User: The target is a Bet v I/Major latex protein domain-containing protein from Populus.

Target sequence: MGVITLENEFAVAVAPAKLFKAYCLEIDTLLPKILPEHIKSSEIIEGNGGPGTIRKITFAEGKELSYAKQKIEAIDEENLTYSFSLIEANVWKDAVEKVTYEHKFVPTPEGGSICKRTSTYYIKGDA

Starting binder: MKKKKKKKRKKEIQKILSQIEGSMQGIPLGTIYYLSVKDGTEVDEKKIYKKIKESLKKLEKKIKKL

Structure prediction before any mutation:
Amino acid sequence: MGVITLENEFAVAVAPAKLFKAYCLEIDTLLPKILPEHIKSSEIIEGNGGPGTIRKITFAEGKELSYAKQKIEAIDEENLTYSFSLIEANVWKDAVEKVTYEHKFVPTPEGGSICKRTSTYYIKGDA
Amino acid sequence: MKKKKKKKRKKEIQKILSQIEGSMQGIPLGTIYYLSVKDGTEVDEKKIYKKIKESLKKLEKKIKKL
Repeated sequence: MGVITLENEFAVAVAPAKLFKAYCLEIDTLLPKILPEHIKSSEIIEGNGGPGTIRKITFAEGKELSYAKQKIEAIDEENLTYSFSLIEANVWKDAVEKVTYEHKFVPTPEGGSICKRTSTYYIKGDA
Repeated sequence: MKKKKKKKRKKEIQKILSQIEGSMQGIPLGTIYYLSVKDGTEVDEKKIYKKIKESLKKLEKKIKKL
């Protein structure tokens, strides 16, 4: 079992609460409208939007990754953190156990944000 | 030839993880772009694309160390 962790940051002029609202709370209604060349649909298949919710994201046609199922792990509106895992994807084959994503939205003095994202890939071993 | 099988496995893993990371990184960056334009804030689209490429490069380096 291999574990790979990536850390990424992106600084933007959009306020942290606005980013959190759009990315974490409005994903099902916003995403296909704002990213139609990337996302075909995003729909809840289990749960009500809180932790434990499972969403199916269907990507635009022509993508190698055509769908993924995400499970919401944690939503912390006070600290502006958001975690979910991918529990299924069409490209996984026998290579991936799961992928987790952790997000933190940090305010800047200028009124914008630093979006911090940690991605962790859990890779199945040859057994 | 066990070394050849392990090298092929790493190439397979790299392909799969790159497909996942590329698509999953696009969602937050695309959302950021959309909100920035809506707020009238200029965002250099090239910076967003560059960030996706940087993430894929980091992933490649980490896979080589497996």

Expert: All structures and binding outcomes discussed here are computed, not measured.

User: The first step mutates binder Arg9 to Glu, Ile27 to Leu and Leu35 to Ala. What happens?

Expert: Predicted affinity is lower, so the starting design remains the current lead. Position 9 trades salt bridges with target Asp94 and Asp126 for a like charge near Asp126. Binder Leu27 loses target Tyr23, and Ala35 loses target Lys18, Leu19 and Ala22. Repulsion and lost packing may both contribute.

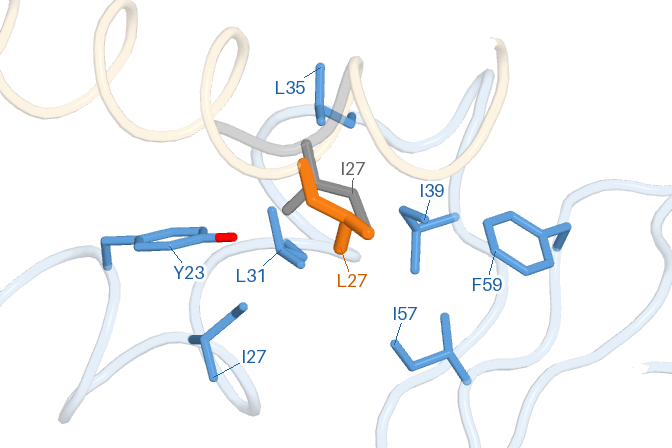
Ile27 to Leu near target Tyr23, Leu31 and Ile39, with the old side chain gray, the new orange and target residues blue. These views use one predicted model apiece and draw its polar contacts as dashes; the text goes by what most predictions agree on, which may be fewer bonds.

User: What about Ile16 to Tyr, Gln25 to Ser and Leu66 to Met?

Expert: Predicted binding is essentially unchanged, and none is kept. Tyr16 exchanges target Trp92 for Ala95, Ser25 preserves the hydrogen bond to target Arg117, and Met66 adds target Ile123.

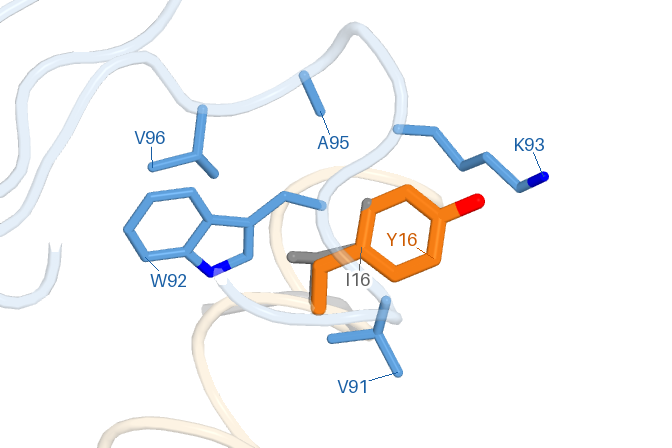
Ile16 to Tyr beside target Val91, Trp92 and Ala95.

User: And Gly26 to Arg with Thr31 to Val?

Expert: Predicted affinity is higher, making this the current lead. Arg26 rests against target His38, which glycine only grazed. Val31 keeps target Ala22 and Tyr23 and adds Ile34; replacing a hydroxyl with a methyl plausibly suits that hydrophobic patch. Either mutation could be responsible.

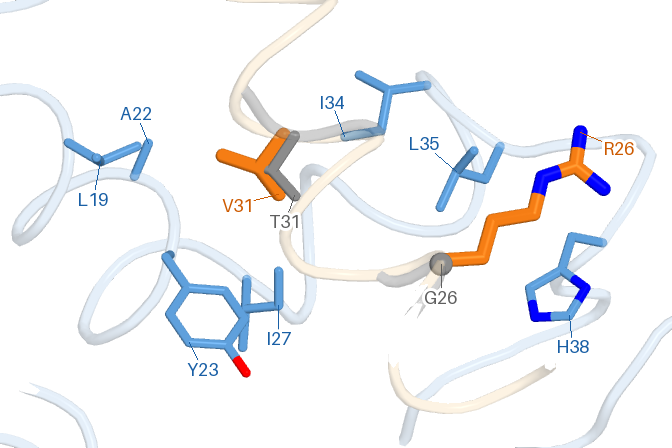
Gly26 to Arg and Thr31 to Val near target Tyr23, Ile34 and His38.

User: How does Arg9 to Tyr fare?

Expert: It leaves predicted binding about the same and is dropped. Tyrosine loses the salt bridge to target Asp126 but keeps the hydrogen bond to target Lys124's backbone and touches Gly125, suggesting the positive charge is replaceable.

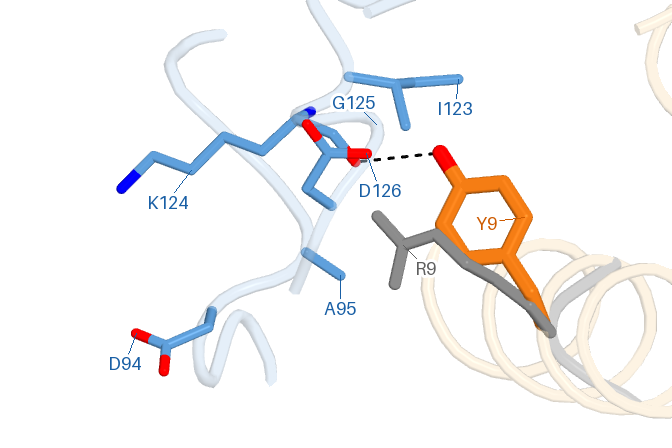
Arg9 to Tyr beside target Lys124, Gly125 and Asp126.

User: What follows from Met24 to Val, Leu35 to Tyr and Ser36 to Trp?

Expert: Predicted binding is reduced, so the current lead stays. Met24 reaches target Phe84, Leu86 and Tyr101, whereas the shorter valine reaches only Tyr101. Tyr35 keeps leucine's partners, and Trp36 meets target Val12. An underfilled pocket is a plausible cause, though the added bulk could also matter.

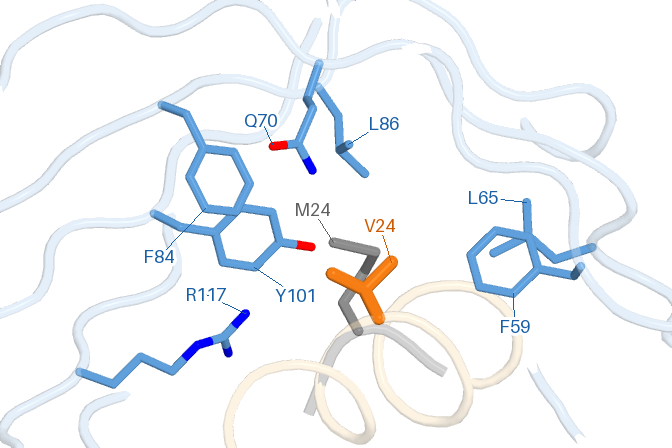
Met24 to Val among target Phe84, Leu86 and Tyr101.

User: What about Ile13 to Val with Leu59 to Tyr?

Expert: Predicted affinity is much lower, and both are discarded. Val13 still touches target Ile123. Tyr59 keeps target Leu6 but exchanges Tyr121 for Asn8, while binder Glu21 rearranges its contacts. The larger ring may fit poorly against this sheet, but its effect is not isolated.

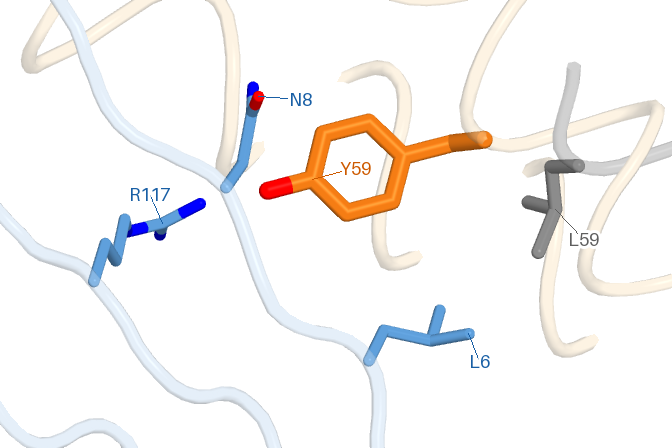
Leu59 to Tyr near target Leu6 and Asn8, with the old binder overlaid on the new pose.

User: And Gln19 to Arg?

Expert: Predicted affinity holds level, so Gln19 stays. A salt bridge replaces the hydrogen bond to target Glu64, and contact with target Val91 appears, without evident benefit.

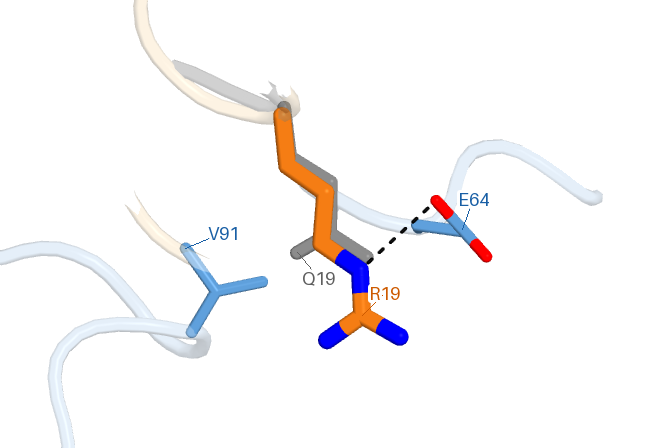
Gln19 to Arg beside target Glu64 and Val91.

User: What does Pro28 to Leu do?

Expert: Predicted binding is improved, and Leu28 joins the current lead. It retains proline's contacts with target Tyr23 and Arg117 and extends to Phe10 and Cys115. Leucine probably fills this largely hydrophobic space better, and it restores a backbone hydrogen-bond donor that may steady the binder's helix.

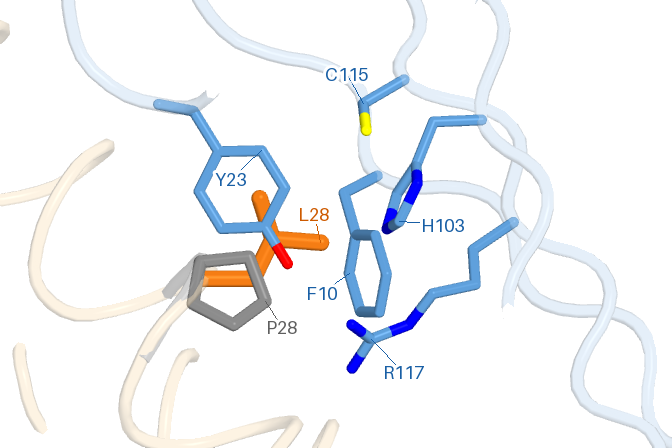
Pro28 to Leu among target Phe10, Tyr23, Cys115 and Arg117.

User: How about Val31 to Trp with Ile32 to Asp?

Expert: This step sharply reduces predicted binding and is dropped. Trp31 touches more of the target, and Asp32 hydrogen-bonds to the backbone of target Ala13 and Val14, but isoleucine's contact with target Leu19 disappears. Burying a charge or accommodating the large ring may cost more than the new contacts return.

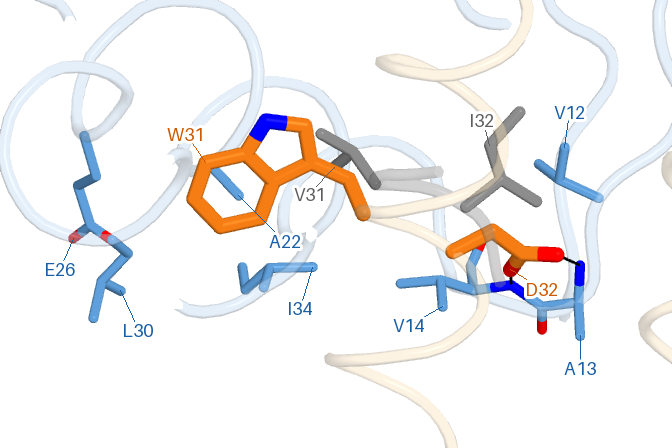
Val31 to Trp and Ile32 to Asp near target Ala13, Val14, Ala22 and Ile34.

User: And Ile27 to Gln with Ile63 to Val?

Expert: Predicted binding is about unchanged, and neither is adopted. Binder Gln27 still meets target Leu31 and Ile39 despite its polar tip, and Val63 still meets target Ile4.

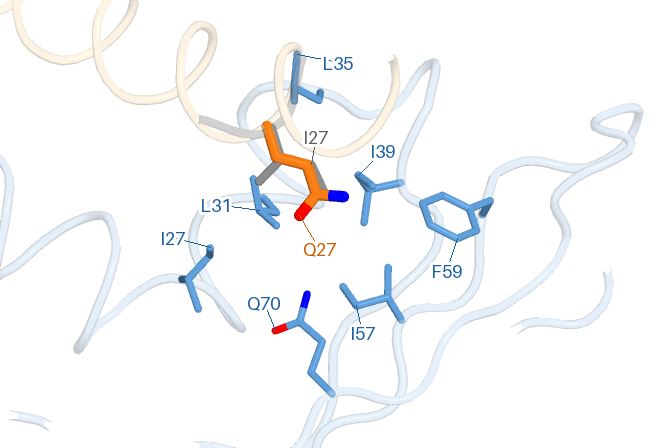
Binder Ile27 to Gln near target Leu31 and Ile39.

User: What comes of Leu17 to Gln, Glu21 to Arg and Lys51 to Leu?

Expert: Predicted affinity is far lower, so the current lead stands. Gln17 loses target Ile123, Arg21 loses the hydrogen bond to target Tyr121, and Leu51 leaves target Phe10. Polarity at hydrophobic position 17, or a positive charge near target Arg117, might be responsible; the step cannot separate them.

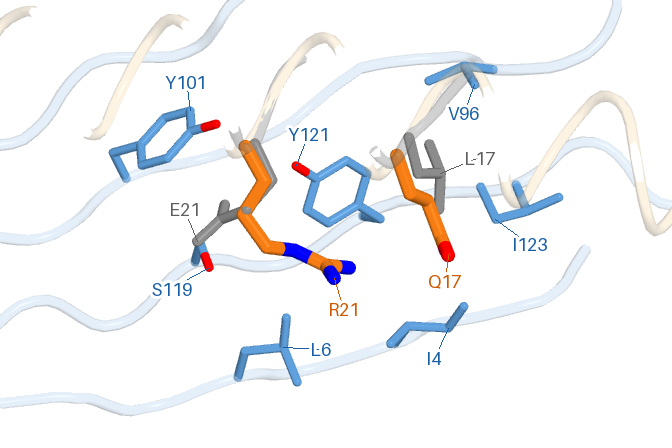
Leu17 to Gln and Glu21 to Arg near target Leu6, Tyr121 and Ile123.

User: What about Lys58 to Glu?

Expert: There is no clear change in predicted affinity, and Lys58 stays. Hydrogen bonds to target Asn8 and the Glu7 backbone give way to contact with target Leu6, so they appear dispensable.

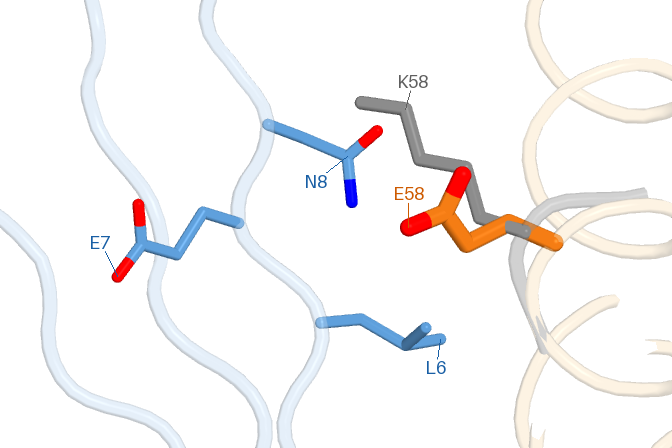
Lys58 to Glu beside target Leu6, Glu7 and Asn8.

User: And Asp39 to Glu?

Expert: Predicted binding is effectively unchanged, so Asp39 remains. Both acids form a salt bridge with target Lys18, and glutamate's extra packing there seems to add little.

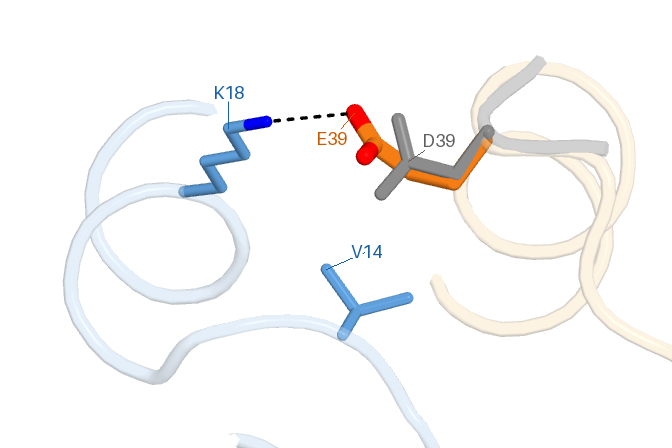
Asp39 to Glu near target Val14 and Lys18.

User: How do Glu21 to Tyr and Leu29 to Lys fare?

Expert: Predicted affinity is similar, and the pair is set aside. Tyr21 only brushes target Leu6 and Tyr121, losing the hydrogen bond, and Lys29 leaves target Phe10. New contacts elsewhere, including binder Ile48 against that phenylalanine, may compensate.

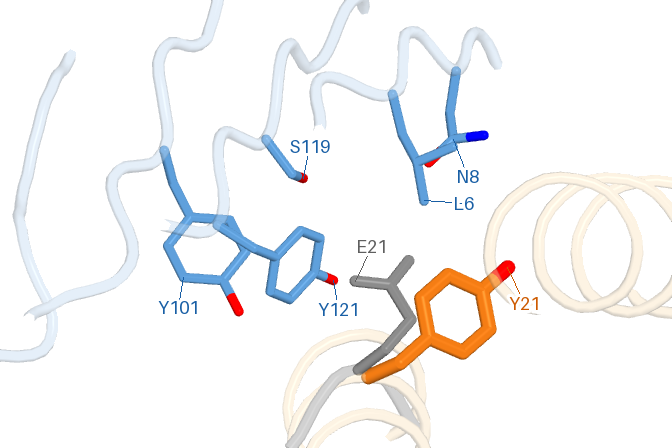
Glu21 to Tyr near target Leu6 and Tyr121.

User: What about Gln19 to Pro, Lys61 to Glu and Ile63 to Val?

Expert: Predicted binding stays about level, and none carries forward. Pro19 still touches target Glu64 but loses the hydrogen bond to target Leu65's backbone. Position 61 has no stable partner either way, and Val63 keeps target Ile4. The contacts do not explain why proline is tolerated within this helix.

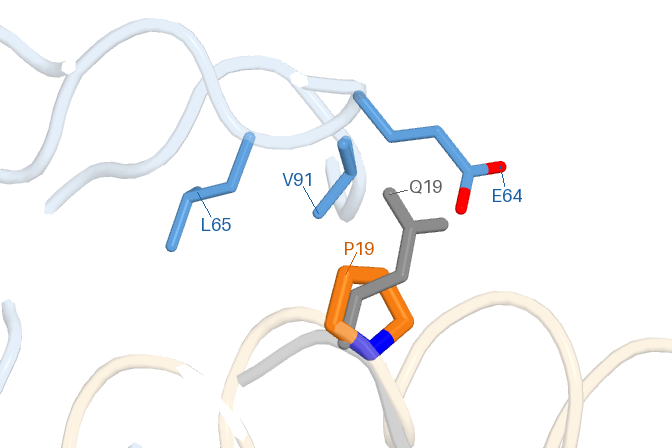
Gln19 to Pro beside target Glu64 and Leu65.

User: And Gln25 to Leu, Ser36 to Glu and Lys51 to Gln?

Expert: Predicted affinity is higher, and all three enter the current lead. Leu25 keeps target Phe10 and adds Arg117. Where serine only grazed target Val14, Glu36 lies against Ala13 and Val14 and hydrogen-bonds to the Ala13 backbone. Gln51 retains target Phe10. The added packing and hydrogen bond may both help, but the gain belongs to the combination.

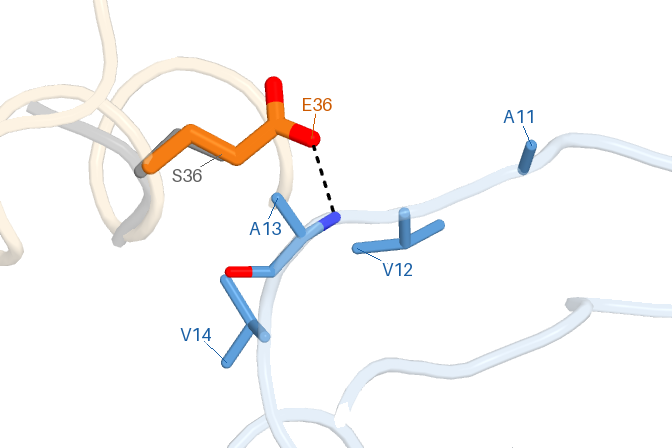
Ser36 to Glu beside target Ala13 and Val14.

User: What does Lys6 to Arg do?

Expert: Predicted binding is practically unchanged, so Lys6 stays. Neither side chain makes lasting contact with the target.

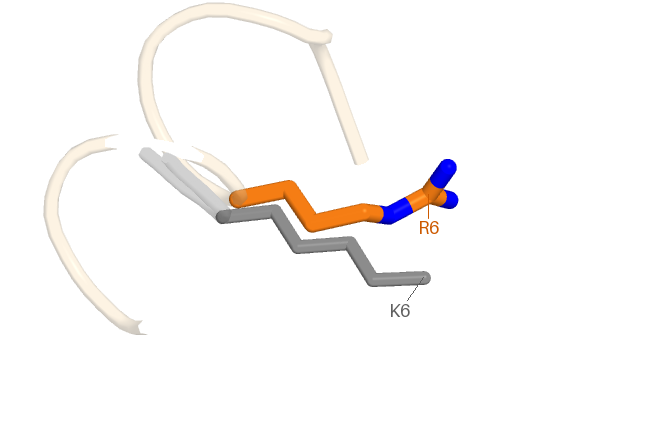
Lys6 to Arg, with no target residue close enough to draw.

User: Which design is best overall?

Expert: The current lead, whose predicted affinity is much higher than the starting design's, with a confidently modelled interface. It carries Gln25 to Leu, Gly26 to Arg, Pro28 to Leu, Thr31 to Val, Ser36 to Glu and Lys51 to Gln.

Final binder: MKKKKKKKRKKEIQKILSQIEGSMLRILLGVIYYLEVKDGTEVDEKKIYKQIKESLKKLEKKIKKL

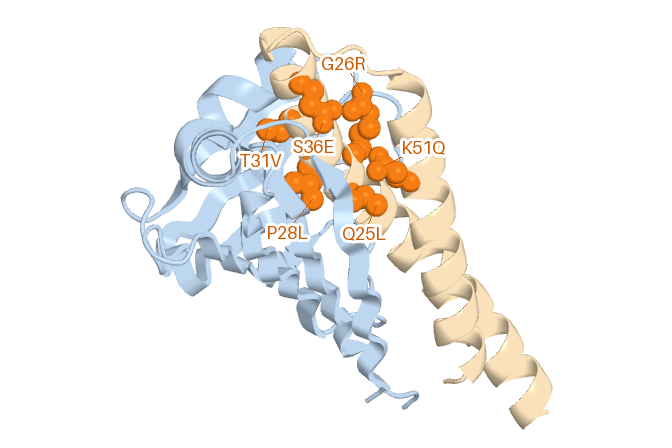
The final complex, with the target pale blue, the binder pale orange and mutated side chains as orange spheres.

User: What does this target want from a binder?

Expert: The predictions favor a long helix with well-fitted hydrophobic side chains. The clearest case is binder Leu28, against target Phe10, Tyr23 and Cys115. Combined steps also point to binder Leu17 by target Ile123, a long Met24 reaching target Phe84 and Leu86, Leu25 on target Phe10, and aliphatic Val31, Ile32 and Leu35 around target Leu19 and Ala22. On the second helix, binder Leu59 covers target Leu6 and Tyr121.

Around this core, the favored design places Arg26 against target His38, Glu36 at target Ala13's backbone, and an acid at position 39 by target Lys18. Binder positions 6, 19, 58 and 63 tolerate the substitutions tried.

The predictions argue against acids at binder positions 9 and 32, shorter side chains at 24 and 35, large aromatics at 31 and 59, and Gln17 together with Arg21, although each warning comes from combined mutations. Matching size and polarity to the site appears to matter more than simply adding contacts.